Nanobody mutations against the putative RNase YutE

The target is the putative RNase YutE: MYFVDRSKIEKTLGFFEHQLALFDSQTDWQSEIGELALQRIGHLLIECILDTGNDMIDGFIMRDPGSYDDIMDILVDEKVVTEKEGDELKKLIAYRKTLVQQYLLADSGELYRLIKAHQTALQDFPKRIRSYLETELGPVSAFK

The starting nanobody, numbered sequentially along its chain rather than by an antibody scheme, was: EVQLVESGGGLVQAGGSLRLSCVASGITVENSFMAWYRQPPGNERDWVATINGGVPAYADSVKGRFTVSRDNAKNTLYLQMNSLEPEDTATYYCWDHEDNIWGQGTLVTVSS

Predicted complex (target, then binder):
């Protein structure tokens, strides 16, 4: 049996789905509060992807990542996500540095466009993770 | 202990409506982060809708047709499903984020 914390993964995915749906619930983020909310949503989407990726890698004893991009490359190599999905998610993940370390340079318009451009890959990510979990570990009721 | 019990599933004709109920114990539905998921036969569990702090959100495939709501006096979460289609056929699950607790599921079958 793998050392997969499915409970943590499912909680992270549920939170991710809610955040992505909040993003989709409106199109105007231009107020000062709106820009901050969008930046936080974008940051949370990225963190959920990275945390889920790390939990998958650790739980299934995949190779160790050397970077955030490598997390996606590992998931592609293991067929968790498609190559196209991995490339798209890496583009959003690349904005993490701006949000966390270079926050004076953060551009909410740019972030909006990044999320919008890759919305399908974001929407499919939880489905890919759950599909892999079910294939390797079995049905939902067996989760721990 | 948190328990979630779904009900209201059944057989319905395409275009029809059903309301699913999720009765909770061990949590107060009013301010909980809760969700509905569904698992079509032979497929993975798909997200349908969430509600967190009274703010609902919906999957694209159900927007405009499904509505999540609560009855705080009955400590119950609802999923109102309108304009049902055969692709909505699935076992529907209620979920609580805080404790990662699932209900037993209720089967919805939409016939053409």
């Amino acid at each position: 049996m793998y050392f997969v914390d499915r409970s943590k993964i499912e909680k992270t995915l549920g939170f991710f789905e809610h955040q992505l749906a909040l993003f989709d619930s409106q199109t105007d983020w231009q107020s000062e509060i709106g820009e901050l909310a969008l930046q936080r949503i974008g940051h949370l989407l990225i963190e959920c992807i990275l945390d889920t990726g790390n939990d998958m890698i650790d739980g299934f004893i995949m190779r160790d990542p050397g970077s955030y991009d490598d997390i996606m490359d590992i998931l592609v190599d293991e067929k968790v996500v498609t190559e196209k999905e991995g490339d798209e998610l890496k583009k959003l993940i690349a904005y993490r540095k701006t949000l966390v370390q270079q926050y004076l340079l953060a551009d909410s318009g740019e972030l909006y466009r990044l999320i919008k451009a890759h919305q399908t890959a974001l929407q499919d990510f939880p489905k890919r993770i759950r599909s892999y979990l079910e294939t390797e570990l079995g049905p939902v009721s067996a989760f721990k | 202990e948190v328990q979630l019990v779904e009900s209201g599933g059944g057989l319905v004709q395409a275009g029809g409506s059903l309301r699913l109920s999720c009765v909770a114990s061990g949590i107060t539905v009013e301010n909980s982060f809760m969700a509905w998921y569904r698992q079509p036969p032979g497929n993975e569990r798909d997200w349908v809708a969430t509600i967190n702090g009274g703010v609902p959100a919906y999957a694209d495939s159900v927007k405009g047709r499904f509505t999540v709501s609560r009855d705080n006096a009955k400590n119950t979460l609802y999923l109102q499903m309108n304009s049902l289609e055969p692709e909505d056929t699935a076992t529907y699950y209620c979920w609580d984020h805080e404790d990662n607790i699932w209900g037993q599921g209720t089967l919805v079958t939409v016939s053409s």

Every structure and binding outcome here came from a computed prediction, not from a measurement.

1. Phe33→Tyr, in the nanobody's CDR1, scored far below the starting design. The phenylalanine had rested against Phe15 and His18 on a target helix, whereas the tyrosine variant could not be placed on the target with confidence. The two side chains differ only by a hydroxyl, so a plausible reading is that this spot had no room or no partner for a polar group at the ring's tip. The starting design remained the running best.

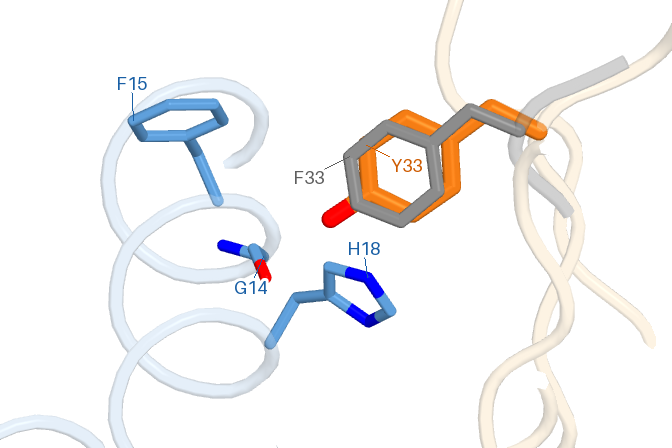
Phe33→Tyr beside target Gly14, Phe15 and His18, with the old side chain in gray, the new one in orange and the target's residues in blue. Each close-up shows one of several predicted models, with close polar atoms joined by dashes; a bond that most other predictions lack is treated as absent in the text.

2. Asn52→Lys, in CDR2, gave a better predicted binder than the starting design. Asparagine had lain against the target's His18, and lysine did the same, so the contacts do not explain the gain. Lysine's longer, flexible chain may have fitted the histidine ring more comfortably, but that is a guess. This variant became the running best.

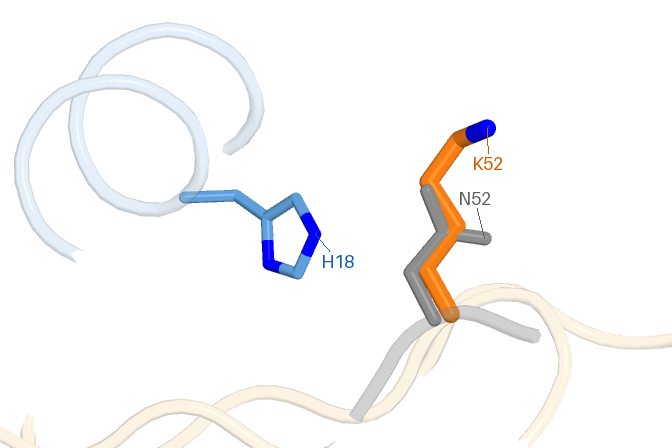
Asn52→Lys next to target His18.

3. His97→Tyr, in CDR3, was predicted to stabilize the complex relative to the running best. Histidine had touched the target's Lys11 and hydrogen-bonded to its backbone. Tyrosine gave up that bond but stayed against Lys11 and also reached Phe15. Elsewhere, nanobody Gln39 gained a hydrogen bond to target Glu134, and nanobody Asn100 gained one to the backbone of Ser7. Nanobody Tyr37 lost its hold on Arg130, and nanobody Thr50 lost its hydrogen bond to His18. The likeliest source of the gain was the larger ring spanning a lysine chain and an aromatic neighbor, though the other shifts may have contributed. Tyr97 was carried forward with Lys52.

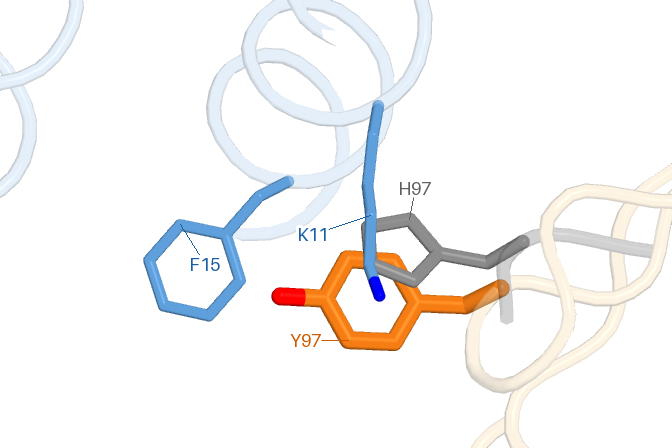
His97→Tyr with target Lys11 and Phe15.

4. Tyr97→Leu, at the same CDR3 position, made the modelled interaction much weaker than in the running best. Leucine touched the target's Gly14 in place of Lys11 and Phe15. The nanobody's Tyr37 and Thr50 recovered their hydrogen bonds, but its Lys63 lost a salt bridge to target Asp24, and Asn100 lost its bond to the Ser7 backbone, among other shifts. Being hydrophobic was apparently not enough here, perhaps because a short, branched chain cannot cover the same surface as a flat ring. Tyr97 stayed.

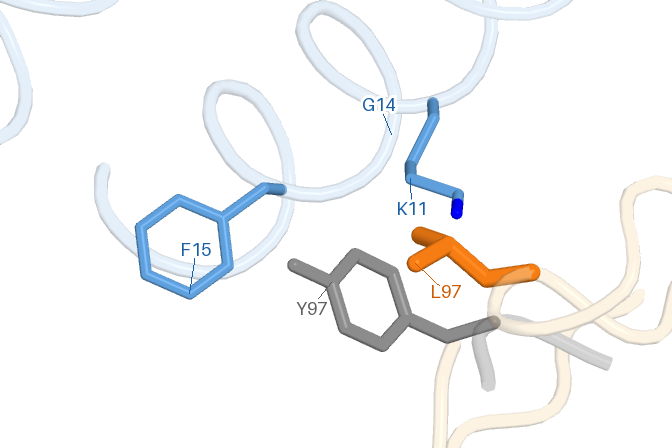
Tyr97→Leu near target Lys11, Gly14 and Phe15.

5. Glu98→Arg, also in CDR3, scored below the running best. Both residues hydrogen-bonded to the target's Lys11 through their own backbone, so the contacts showed no difference. The mutation did replace a negative charge with a positive one beside that lysine, and less favorable electrostatics would be a reasonable explanation. Glutamate was kept.

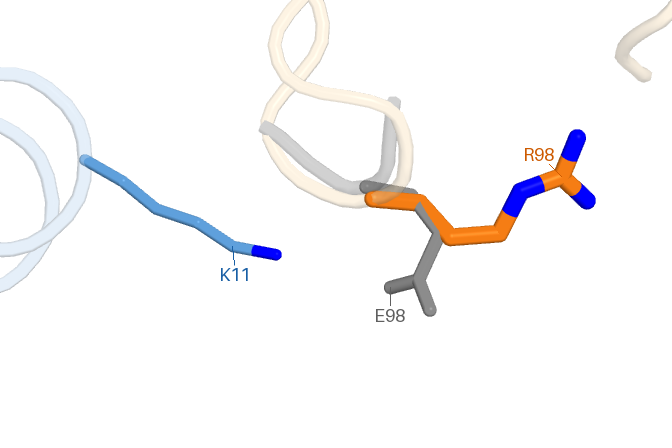
Glu98→Arg alongside target Lys11.

6. Trp95→Glu, at the base of CDR3, was a far poorer predicted binder than the running best. The tryptophan had lain over the target's Gly14, and with glutamate there was no reliable model of the complex. Glycine leaves an open patch on a helix that a broad ring can cover. Glutamate probably left that patch bare while bringing a negative charge near the target's Glu10. The mutation was dropped.

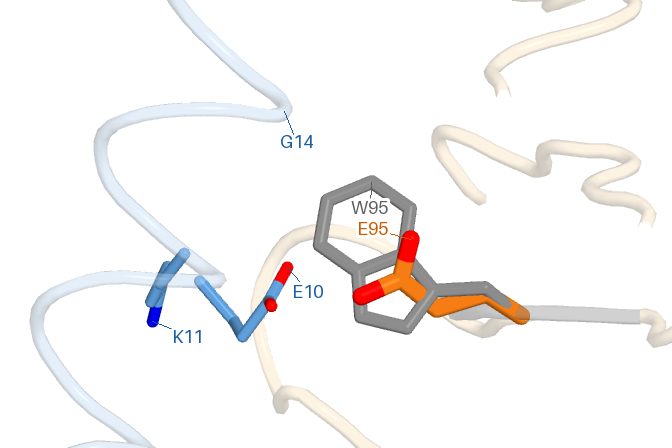
Trp95→Glu, overlaid on the earlier design's pose, with target Glu10, Lys11 and Gly14.

7. With Tyr97→Asp in CDR3, the design fell far below the running best. Tyrosine's contacts with target Lys11 and Phe15 gave way to a prediction with no dependable binding arrangement. Aspartate could in principle pair with a lysine, but any such attraction did not rescue the variant. Together with the leucine result, this suggested that the position relied on a ring against the lysine's hydrocarbon chain and the phenylalanine. Tyrosine was retained.

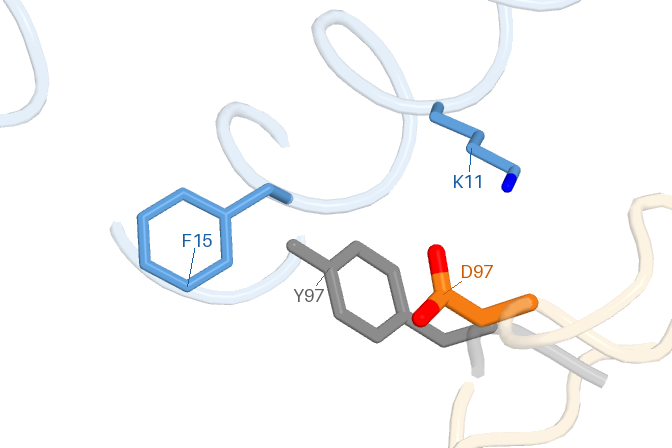
Tyr97→Asp with target Lys11 and Phe15.

8. Phe33→Ser, in CDR1, was predicted to destabilize the complex severely compared with the running best. Where phenylalanine had met the target's Phe15 and His18, the serine variant yielded no trustworthy placement. Serine is small and polar, and presumably could not replace the surface that the ring had offered those two aromatic residues. Phe33 remained.

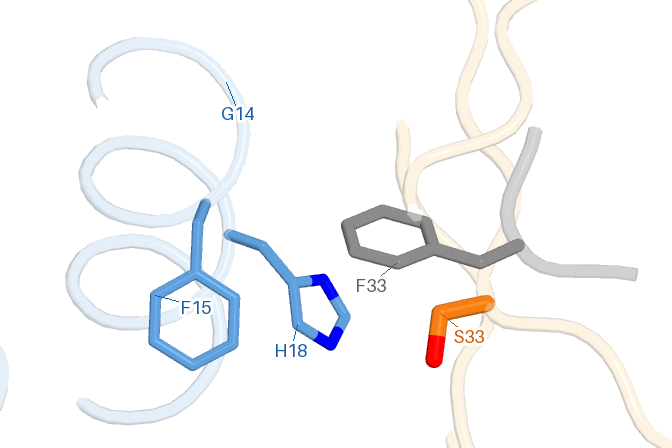
Phe33→Ser near target Gly14, Phe15 and His18.

9. Ala57→Val, in CDR2, scored about level with the running best. Alanine had only grazed the target's Ala21, and valine made fuller contact with it. Meanwhile, nanobody Asp60 moved away from the like charge of target Asp24, and nanobody Lys63 lost its salt bridge to that same residue. These gains and losses may have cancelled, or the extra contact may have been too small to matter. The valine was not carried forward.

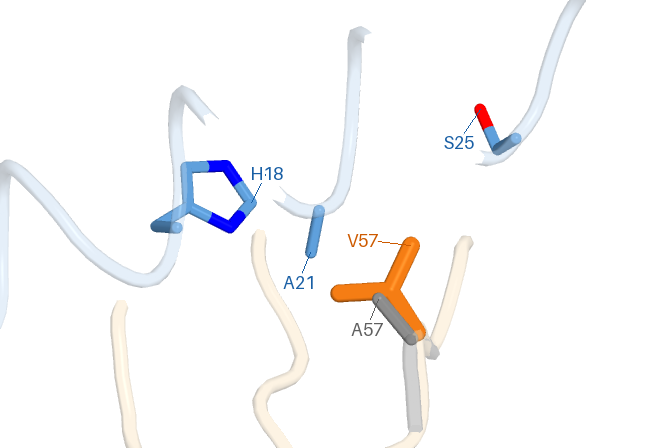
Ala57→Val beside target His18, Ala21 and Ser25.

10. Asn100→Leu, in CDR3, left the modelled interaction much weaker than that of the running best. Asparagine had hydrogen-bonded to both the side chain and the backbone of the target's Ser7 while touching Lys11. The leucine variant did not settle into a credible complex. Leucine is similar in size, but its side chain cannot form hydrogen bonds, so the loss of that polar anchor was the likely cause. Asn100 was kept.

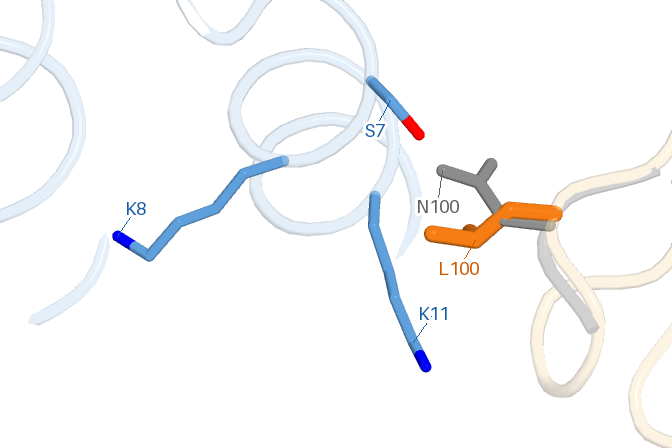
Asn100→Leu, superimposed on the earlier design's pose, with target Ser7, Lys8 and Lys11.

11. Tyr97→Gly, in CDR3, made for a much poorer predicted binder than the running best. Glycine only brushed the target's Lys11 and did not reach Phe15. The rest of the interface shifted too: nanobody Phe33 moved from His18 to Gly14, Gln39 lost its hydrogen bond to target Glu134, and Tyr37 took over from Glu44 against target Arg130. Removing the ring seemed to cost both its own contacts and support for the surrounding arrangement, and glycine may also have loosened the loop. The running best was unchanged.

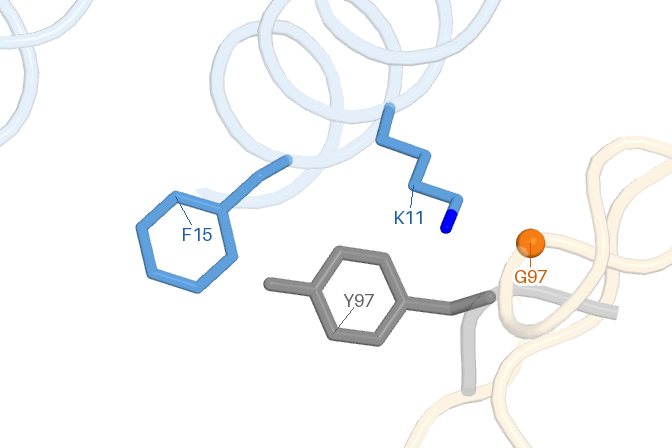
Tyr97→Gly with target Lys11 and Phe15.

12. Phe33→Thr, in CDR1, scored far below the running best. As with serine, no convincing complex emerged once the ring against target Phe15 and His18 was gone. Threonine's extra methyl group was apparently a poor substitute for an aromatic face, and it again put a hydroxyl where a nonpolar group had been. Phenylalanine stayed.

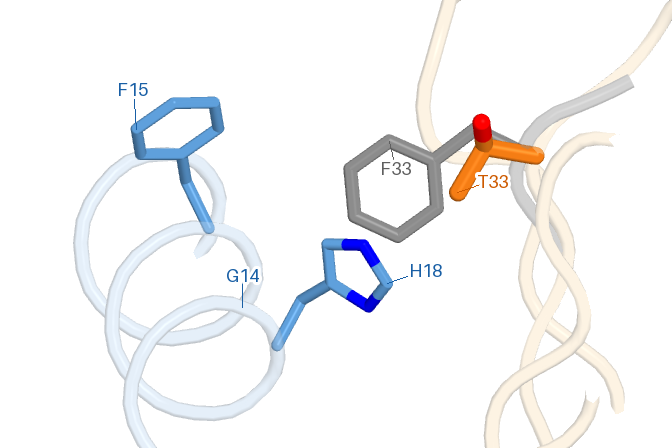
Phe33→Thr, placed on the earlier design's pose, with target Gly14, Phe15 and His18.

13. Phe33→Trp, again in CDR1, weakened the modelled interaction relative to the running best. Tryptophan preserved the contacts with target Phe15 and His18, and the penalty was milder than for tyrosine, serine or threonine. The contacts alone do not explain the drop, though the bulkier ring may have fitted less neatly. Since a larger side chain could still be accommodated, tyrosine's problem was more likely its hydroxyl than its overall size. Phe33 was retained.

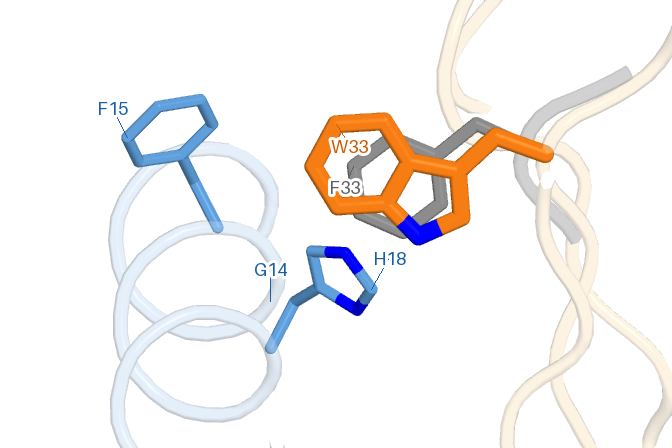
Phe33→Trp beside target Gly14, Phe15 and His18.

14. Ala57→Leu, in CDR2, scored above the running best. In place of alanine's glancing contact with target Ala21, leucine sat against both Ala21 and Leu22. Valine had reached only Ala21 and brought no gain, so the extra reach to Leu22 was probably what counted. A longer nonpolar chain suits such a small hydrophobic patch on a helix. Leu57 joined Lys52 and Tyr97 in the running best.

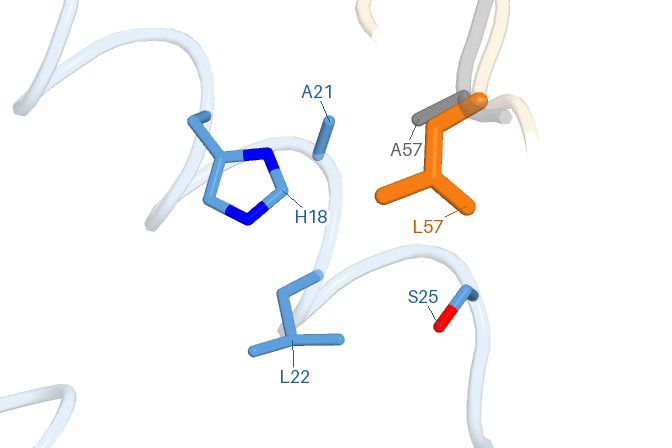
Ala57→Leu with target His18, Ala21, Leu22 and Ser25.

15. Leu57→Thr, at the same CDR2 position, was predicted to destabilize the complex greatly compared with the running best. Threonine still touched the target's Ala21 but no longer reached Leu22. It has roughly valine's shape, and valine had been neutral against alanine, so the size of the drop may also reflect a hydroxyl placed against a nonpolar surface. Leucine was kept.

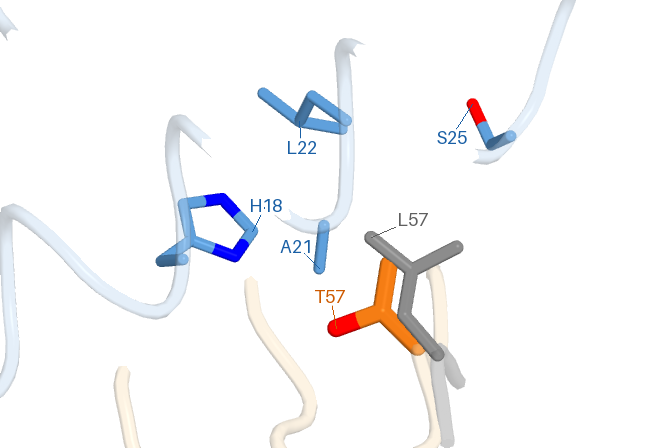
Leu57→Thr with target His18, Ala21, Leu22 and Ser25.

The best design overall carried Asn52→Lys, His97→Tyr and Ala57→Leu. It was a far better predicted binder than the starting nanobody, and its interface was modelled with confidence.

Its sequence was: EVQLVESGGGLVQAGGSLRLSCVASGITVENSFMAWYRQPPGNERDWVATIKGGVPLYADSVKGRFTVSRDNAKNTLYLQMNSLEPEDTATYYCWDYEDNIWGQGTLVTVSS

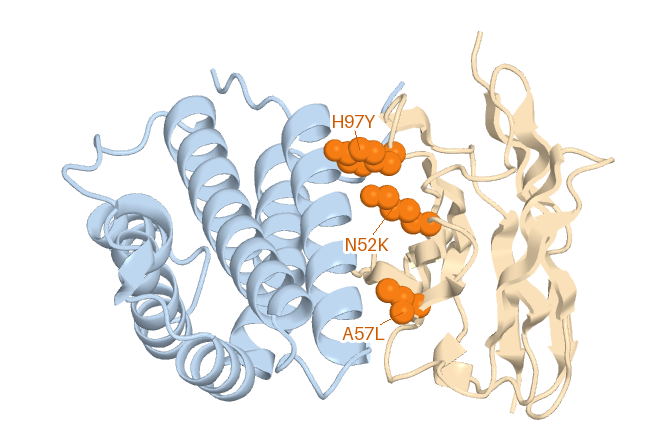
The whole final complex, with the target in pale blue, the nanobody in pale orange and the side chains that differ from the start as orange spheres.

For this target, the predictions favor a binder that covers the helical face running from Ser7 to Leu22, mostly with rings and nonpolar side chains. On the nanobody, that means phenylalanine at 33 against target Phe15 and His18, tryptophan at 95 over Lys11 and Gly14, and tyrosine at 97 across Lys11 and Phe15. Position 57 did best with leucine, a nonpolar chain long enough to reach both Ala21 and Leu22. Among the polar positions, the predictions favor asparagine at 100 to hydrogen-bond with target Ser7, glutamate over arginine at 98 near Lys11, and lysine over asparagine at 52 beside His18, although the reason for that last preference was unclear.

The nanobody's framework also contributed in the final model. Its Tyr37 and Trp47 met target Glu17, Gln39 hydrogen-bonded to Glu134, Glu44 lay against Arg130 and Ser131, Arg45 touched Phe143, and Lys63 paired with Asp24. None of these positions was mutated, so their importance is untested.

The predictions argue against hydroxyl-bearing side chains at 33 or 57, a bulkier ring at 33, and giving up the rings at 95 or 97, even for an acidic residue near the target's Lys11. They also disfavor a positive charge at 98 and a nonpolar replacement for the hydrogen-bonding asparagine at 100.